Researcher: The target is acyl-coenzyme A thioesterase THEM4: MENPFGFQVKPEIKNGGEFVYIECTPAEHLQGWANILHGGILSTLLDEAITYVGISTFNQPAVTAQLEVRFRNPAPTCVKLHVCAERIKVSKRLVEAKAAVTLGDGTLIATGTGKVMPVSESFAPKSP
The starting minibinder is: SFPEELKEKNPKVKIVKDGDDIFLFVGDGFPWMDDEMVRFFYPSEKRSKSIPRKDPKYKEAIENFVEYRLQ

A model of the two together, with the target as the first chain:
């Protein structure tokens, strides 16, 4: 599946999904306003990081069932972004995670909280 | 409060509050804390650790993080 956003990032996953890092420099065409990154792109970055926390924790395919996003500051296009995520809670069928998008100067761009669930029973083993 | 005390001693610290979350930026590195945990992120180094907020040394850990980042 090709990524229509023009960025192809491989997340860095630590401690079995406890931490996930994504680094990317979104291209100019991903702007919503003159050189300001579209909010949908920020939401996608948060979702990617949170989903990988879940995938790595379950060690199987998983989907984000709920994502809550707060936009704090505009992000320019063509600037490197850091996406950092942490696993908050683990249960048999649910992982909760938080994530943040920041600039290299410490500007907080956006935050997200999400709930990730394993893919249906027919495709994946379940914990009791 | 501890975040404000920290900034008073270290003016380069930037405090950002986002709901129940508090970020204490020192350049691109930051403690990210809530009422449960303190998470220490070093994004450019792809490194992190966390400790419980109830850890009696959590303030010391944050001060050490800031000191390391300001070297």

Modeller: Every structure and change in binding here is computed, not measured.

Researcher: True or false: p.Phe41Leu strengthens binding.

Modeller: False; predicted binding weakens. The binder's Phe41, on strand 4, rests against target Tyr21 and Cys84. Leucine may cover that patch less well than a flat ring, though the mutant has no reliable pose to show it.

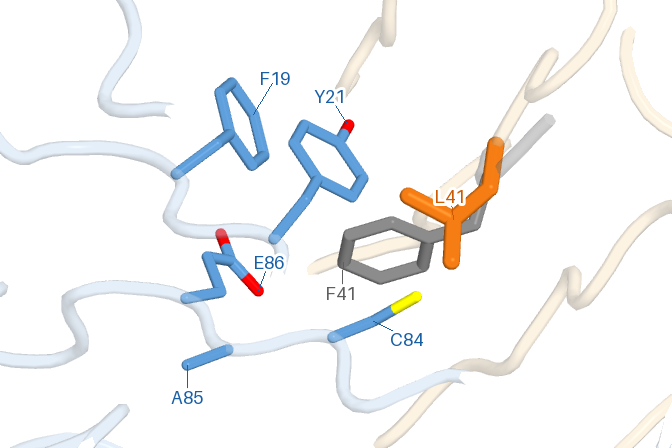
Overlaid on the earlier pose, p.Phe41Leu is shown near target Tyr21 and Cys84, with the old side chain gray, the new orange and target residues blue. Here and below, any dashes link polar atoms that lie close in one sampled model; the text goes by what most predictions agree on, which may be fewer bonds.

Researcher: Does p.Phe41Leu/p.Lys46Val enhance affinity, reduce it or leave it alone?

Modeller: It reduces predicted affinity, and the pose is again uncertain. Valine cannot keep the salt bridge from Lys46, on binder strand 5, to target Glu23, but p.Phe41Leu was already harmful alone.

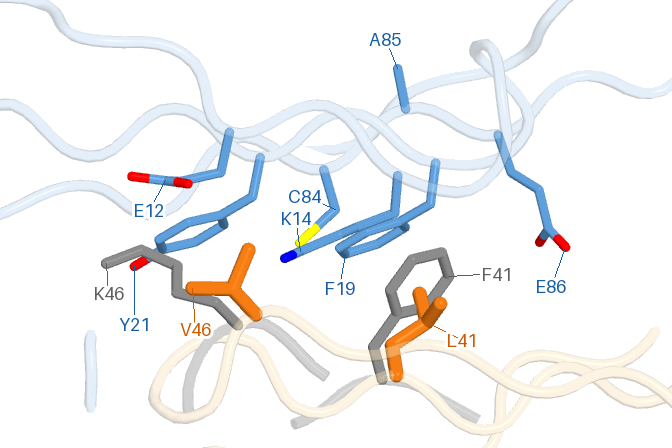
Here p.Phe41Leu/p.Lys46Val appears with target Glu12, Tyr21 and Cys84.

Researcher: Would you expect p.Asp34Phe/p.Arg39Lys to help the binder engage?

Modeller: No, it should hinder engagement. The binder's loop residue Asp34 pairs with target Lys98, and its Arg39 with target Glu86. Phenylalanine removes one charge and lysine shortens the other's reach; without a dependable pose, either could be responsible.

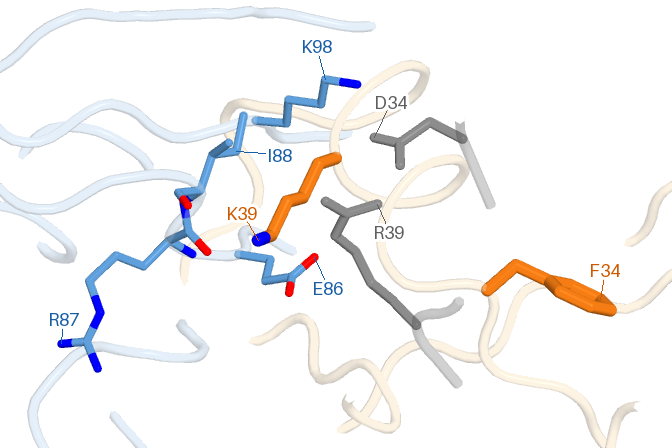
The earlier pose is overlaid with p.Asp34Phe/p.Arg39Lys, near target Glu86 and Lys98.

Researcher: Does p.Phe23Ile/p.Lys46Glu weaken or strengthen binding?

Modeller: It is predicted to weaken it, leaving the placement unclear. The binder loses the strand 2 ring that lay against target Leu108 and Thr111, and gains an acid that would face target Glu12 and Glu23.

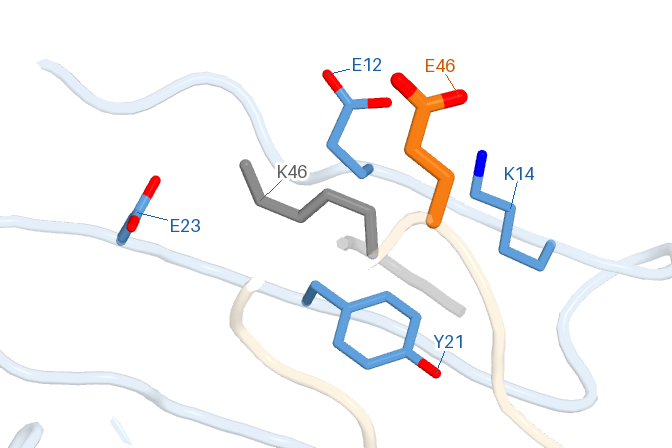
Overlaid on the earlier pose, p.Lys46Glu is drawn with target Glu12 and Glu23.

Researcher: True or false: p.Pro43Leu/p.Ser48Gly/p.Arg69Gln strengthens binding.

Modeller: True, predicted binding improves, making this the best design so far. The binder's Leu43 keeps proline's contact with target His82 but not Cys84, Gly48 gives up serine's hydrogen bonds to target Tyr21, and position 69, on a helix, stays clear of the target. Binder Asp18 gains target Leu108, but other contacts vanish, so the improvement is unexplained.

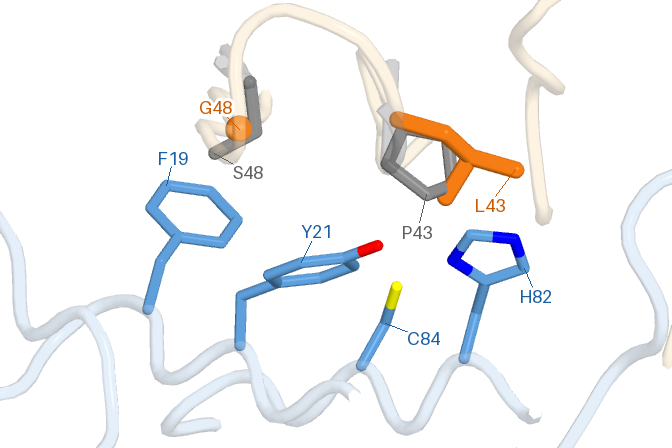
The view shows p.Pro43Leu/p.Ser48Gly with target Phe19, Tyr21, His82 and Cys84.

Researcher: How would you categorise p.Asp21Glu/p.Arg39Glu/p.Lys46Tyr?

Modeller: Strongly affinity-reducing in the prediction, with no trustworthy pose. The binder's salt bridges to target Lys98, Glu86 and Glu23 are all altered together. Its Asp21 merely lengthens, but position 39 now offers acid to acid and position 46 loses its charge.

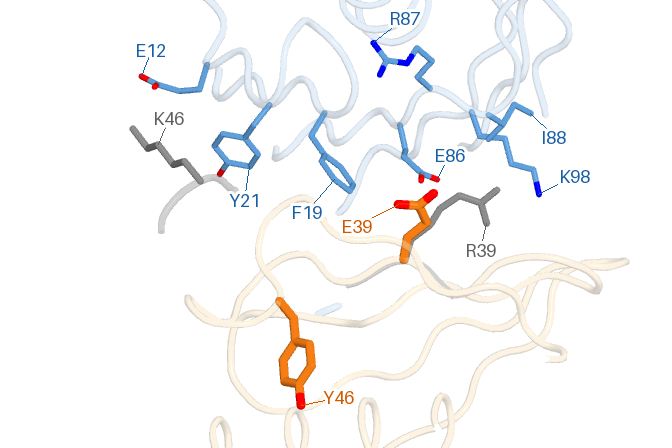
Laid onto the earlier pose, p.Arg39Glu/p.Lys46Tyr is shown with target Glu12, Tyr21 and Glu86.

Researcher: Should p.Lys17Tyr help engagement?

Modeller: No, it is expected to hinder it badly, and the pose becomes uncertain. Lys17, on binder strand 1, has no lasting target contact in this design, so contacts don't explain it.

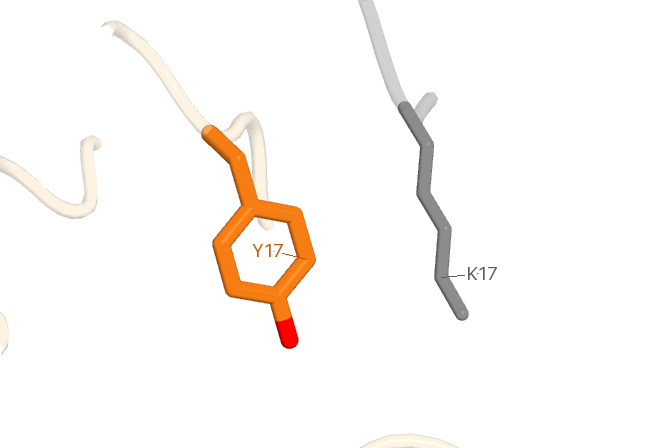
The overlay on the earlier pose shows p.Lys17Tyr, with no target residue close enough to draw.

Researcher: Does p.Lys17Tyr/p.Arg47Lys weaken or strengthen binding?

Modeller: It greatly weakens predicted binding, again without a credible pose. Neither binder residue was consistently touching the target, and the tyrosine alone did comparable harm, so this says little about Lys47.

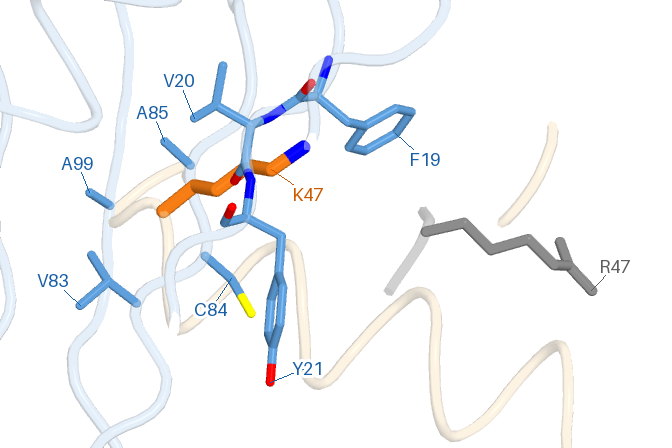
Placed on the earlier pose, p.Arg47Lys is drawn with target Phe19, Val20 and Tyr21.

Researcher: True or false: p.Met33Ile strengthens binding.

Modeller: True, predicted binding improves greatly, and the mutation is kept. Neither side chain, on binder strand 3, contacts the target. Yet binder Phe23 regains target Thr111, Phe41 regains target Tyr21, and Lys17 recovers a backbone hydrogen bond to target Arg72. Beta-branched isoleucine favors strands, so it may steady the binder's sheet.

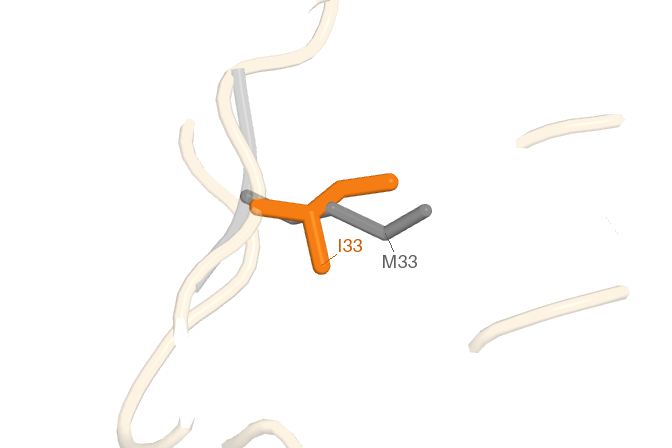
Here p.Met33Ile is shown with no target residue within drawing range.

Researcher: Which category fits p.Lys17Tyr/p.Ser44Lys?

Modeller: Affinity-enhancing, as modelled, and both mutations carry forward. The binder's Tyr17 only grazes target Arg72, losing the backbone hydrogen bond, and its loop residue Lys44 makes no lasting contact. That doesn't explain the gain. The previously harmful tyrosine now accompanies Ile33 and Lys44, so context seems to matter.

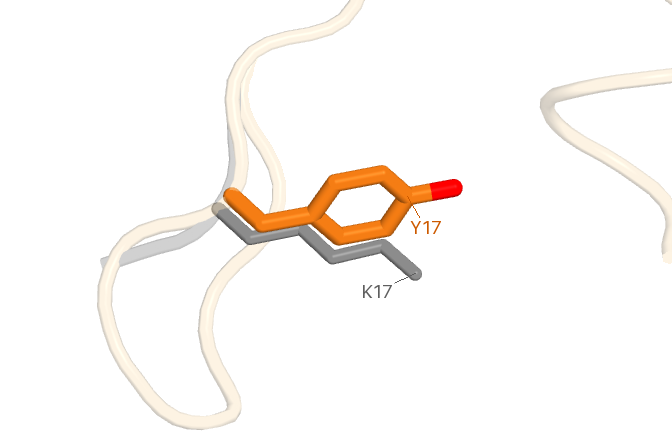
The close-up shows p.Lys17Tyr, with no target residue near enough to include.

Researcher: Would you expect p.Asn10Tyr/p.Pro31Val to help?

Modeller: Yes, it should help, and it becomes the best design so far. Neither binder position contacts the target, but binder Lys14 gains a hydrogen bond to the backbone of target Gly106, while binder Phe41 leaves target Ala85. Valine may suit strand 3 better than proline, though its effect can't be separated from the loop tyrosine's.

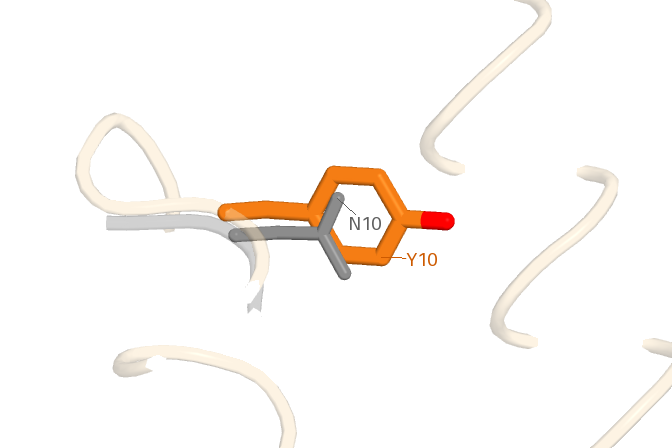
Here p.Asn10Tyr appears without any nearby target residue.

Researcher: Does p.Lys46Gly/p.Gly48Val weaken or strengthen binding?

Modeller: It weakens predicted binding sharply, with no reliable placement. Glycine removes the binder side chain that lay along target Glu12, Tyr21 and Glu23, and may loosen strand 5. Valine adds bulk where Gly48 skimmed target Asn15, Phe19 and Tyr21; its share is unknown.

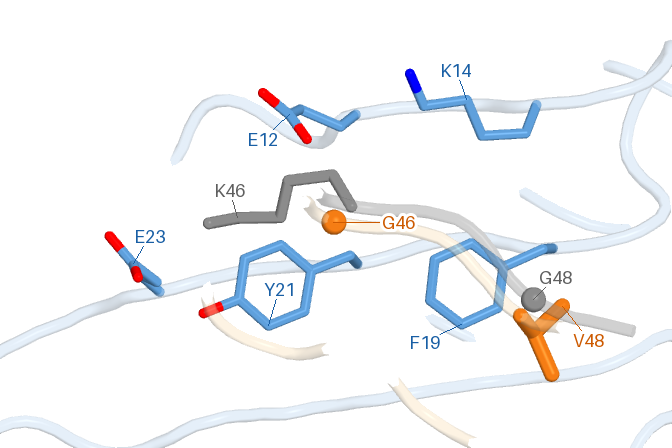
The view shows p.Lys46Gly/p.Gly48Val with target Glu12, Phe19, Tyr21 and Glu23.

Researcher: True or false: p.Asp34Tyr/p.Phe41Thr strengthens binding.

Modeller: False; predicted binding gets weaker. The binder's Tyr34 hydrogen-bonds to target Glu86 and leans on Lys98, but the salt bridge is gone. Its Thr41 keeps target Phe19 and Cys84 while losing Tyr21, and binder Lys46 parts from target Glu23. The new hydrogen bond apparently can't compensate.

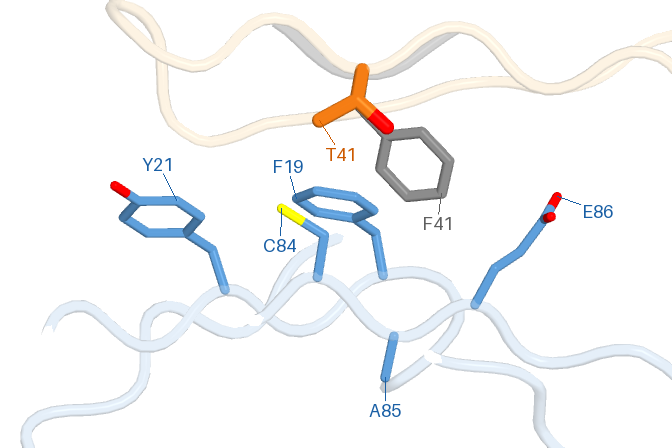
Here p.Phe41Thr is drawn with target Phe19, Tyr21 and Cys84.

Researcher: How would you categorise p.Asp34Asn/p.Phe41Ile?

Modeller: Strongly affinity-reducing, by prediction. The binder's uncharged Asn34 only brushes target Lys98. Target Tyr21 loses both its contact with binder position 41 and its backbone hydrogen bond from binder Arg47. Similar shape at one position and greasiness at the other seem not to be enough.

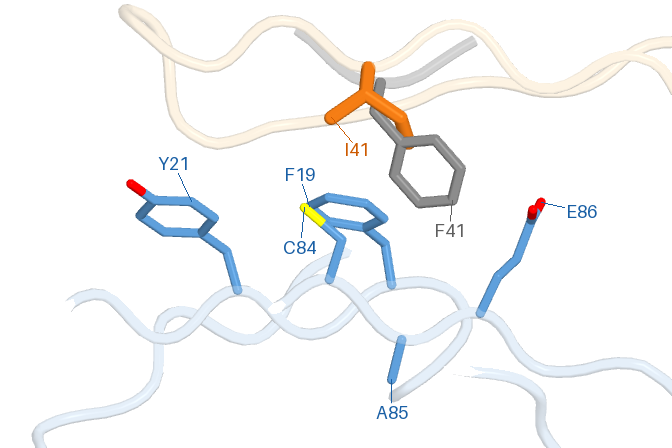
The close-up shows p.Phe41Ile beside target Phe19, Tyr21 and Cys84.

Researcher: Would you expect p.Gly48Phe to help?

Modeller: No, predicted engagement is about the same, so glycine stays. The new ring meets target Lys14, Phe19 and Tyr21, and its backbone bonds to target Asn15. But binder Phe41 and Leu43 lose target Tyr21, so gains and losses may cancel.

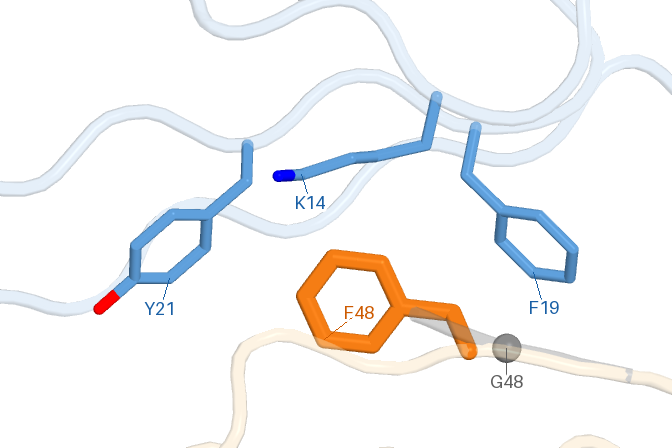
Here p.Gly48Phe is shown with target Lys14, Phe19 and Tyr21.

Researcher: Does p.Asp21Thr/p.Phe41Tyr weaken or strengthen binding?

Modeller: It is predicted to weaken it greatly. The binder's Thr21, on strand 2, loses the salt bridge to target Lys98. Its Tyr41 hydrogen-bonds to target Glu86 but leaves target Tyr21, as does the backbone of binder Arg47. Either mutation could be responsible.

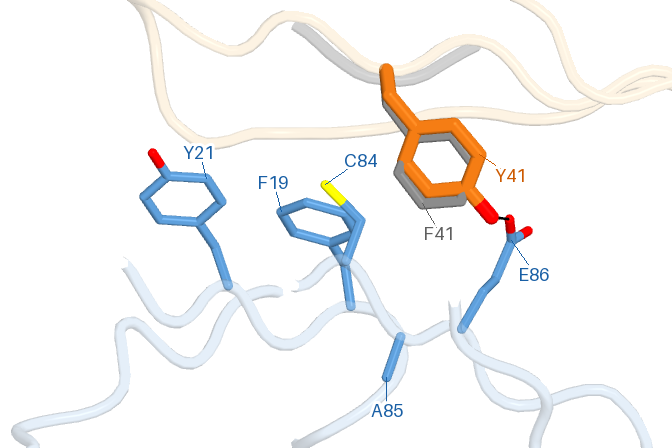
The view shows p.Phe41Tyr with target Phe19, Tyr21, Cys84 and Glu86.

Researcher: True or false: p.Lys46Glu strengthens binding.

Modeller: False; modelled binding weakens. The binder's glutamate still lies against target Glu12 and Tyr21, but the salt bridge to target Glu23 gives way to like charges near both acids. With the mutation isolated, repulsion in place of attraction is the likely cause.

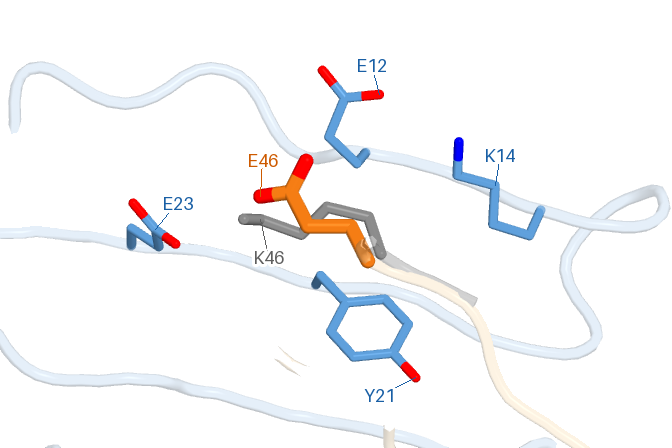
Here p.Lys46Glu appears with target Glu12, Tyr21 and Glu23.

Researcher: Which category fits p.Asp18Ala/p.Lys49Val?

Modeller: Affinity-reducing, as computed. Asp18, on binder strand 1, pairs with target Arg72 and rests against Leu108; alanine scarcely reaches either. Binder position 49 only skims target Phe19 before and after, so the lost salt bridge is the likelier cause.

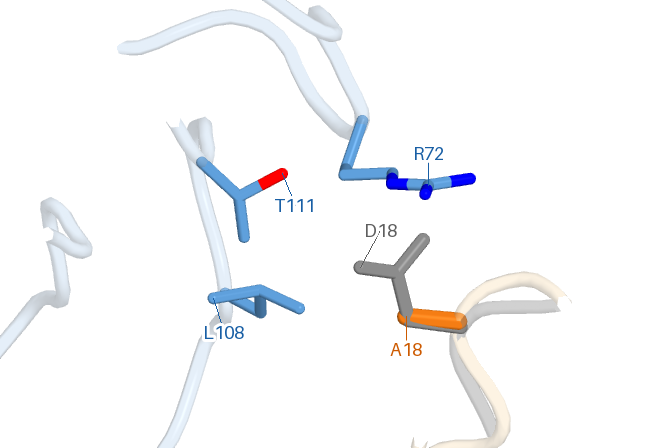
The close-up shows p.Asp18Ala with target Arg72, Leu108 and Thr111.

Researcher: Should p.Phe25Ile/p.Arg47Ser help engagement?

Modeller: No, it is expected to hinder it severely. Phe25, on binder strand 2, spans target Thr102, Gly106 and Leu108, whereas isoleucine reaches only Gly106. The binder's Ser47 loses the backbone bond to target Tyr21, and its Lys14, Val16 and Asp18 lose contacts with the target's Gly106–Leu108 loop. The ring may support that whole edge, though it wasn't changed alone.

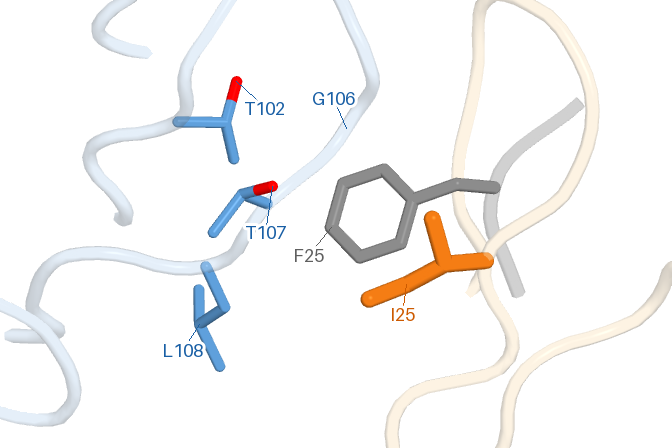
Here p.Phe25Ile is drawn with target Thr102, Gly106 and Leu108.

Researcher: Which design comes out best overall?

Modeller: The one carrying p.Asn10Tyr/p.Lys17Tyr/p.Pro31Val/p.Met33Ile/p.Pro43Leu/p.Ser44Lys/p.Ser48Gly/p.Arg69Gln. It is predicted to bind far better than the start, with a confidently modelled interface.
Its sequence is: SFPEELKEKYPKVKIVYDGDDIFLFVGDGFVWIDDEMVRFFYLKEKRGKSIPRKDPKYKEAIENFVEYQLQ

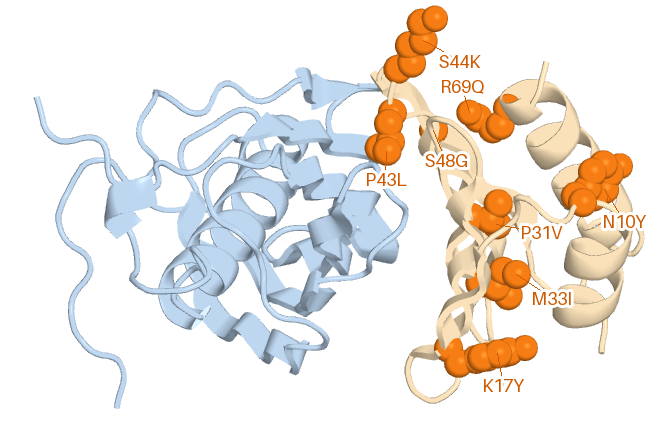
The final complex shows the target in pale blue and the binder in pale orange, with changed side chains as orange spheres.

Researcher: What does this target want from a binder?

Modeller: The predictions favor aromatic rings across its exposed strands and adjoining loop: binder Phe41 on target Phe19, Tyr21 and Cys84, and binder Phe23 and Phe25 around target Leu108. Binder Phe30 and Trp32, never varied, cover target Thr102 and Lys98 through Ala100.

Around these, they favor complementary charges: binder Asp18 for target Arg72, Asp21 and Asp34 for target Lys98, Arg39 for target Glu86, and Lys46 for target Glu23. The backbone bond from binder Arg47 to target Tyr21 also looks worth keeping. The evidence is clearest for Phe41 and Lys46, which were each changed alone.

They disfavor shrinking the rings, neutralising those charges or facing the target's glutamates with an acid. Extra contact at binder position 48 brings no predicted gain, while the largest improvement comes from isoleucine at position 33, which makes no target contact and may support the sheet that does.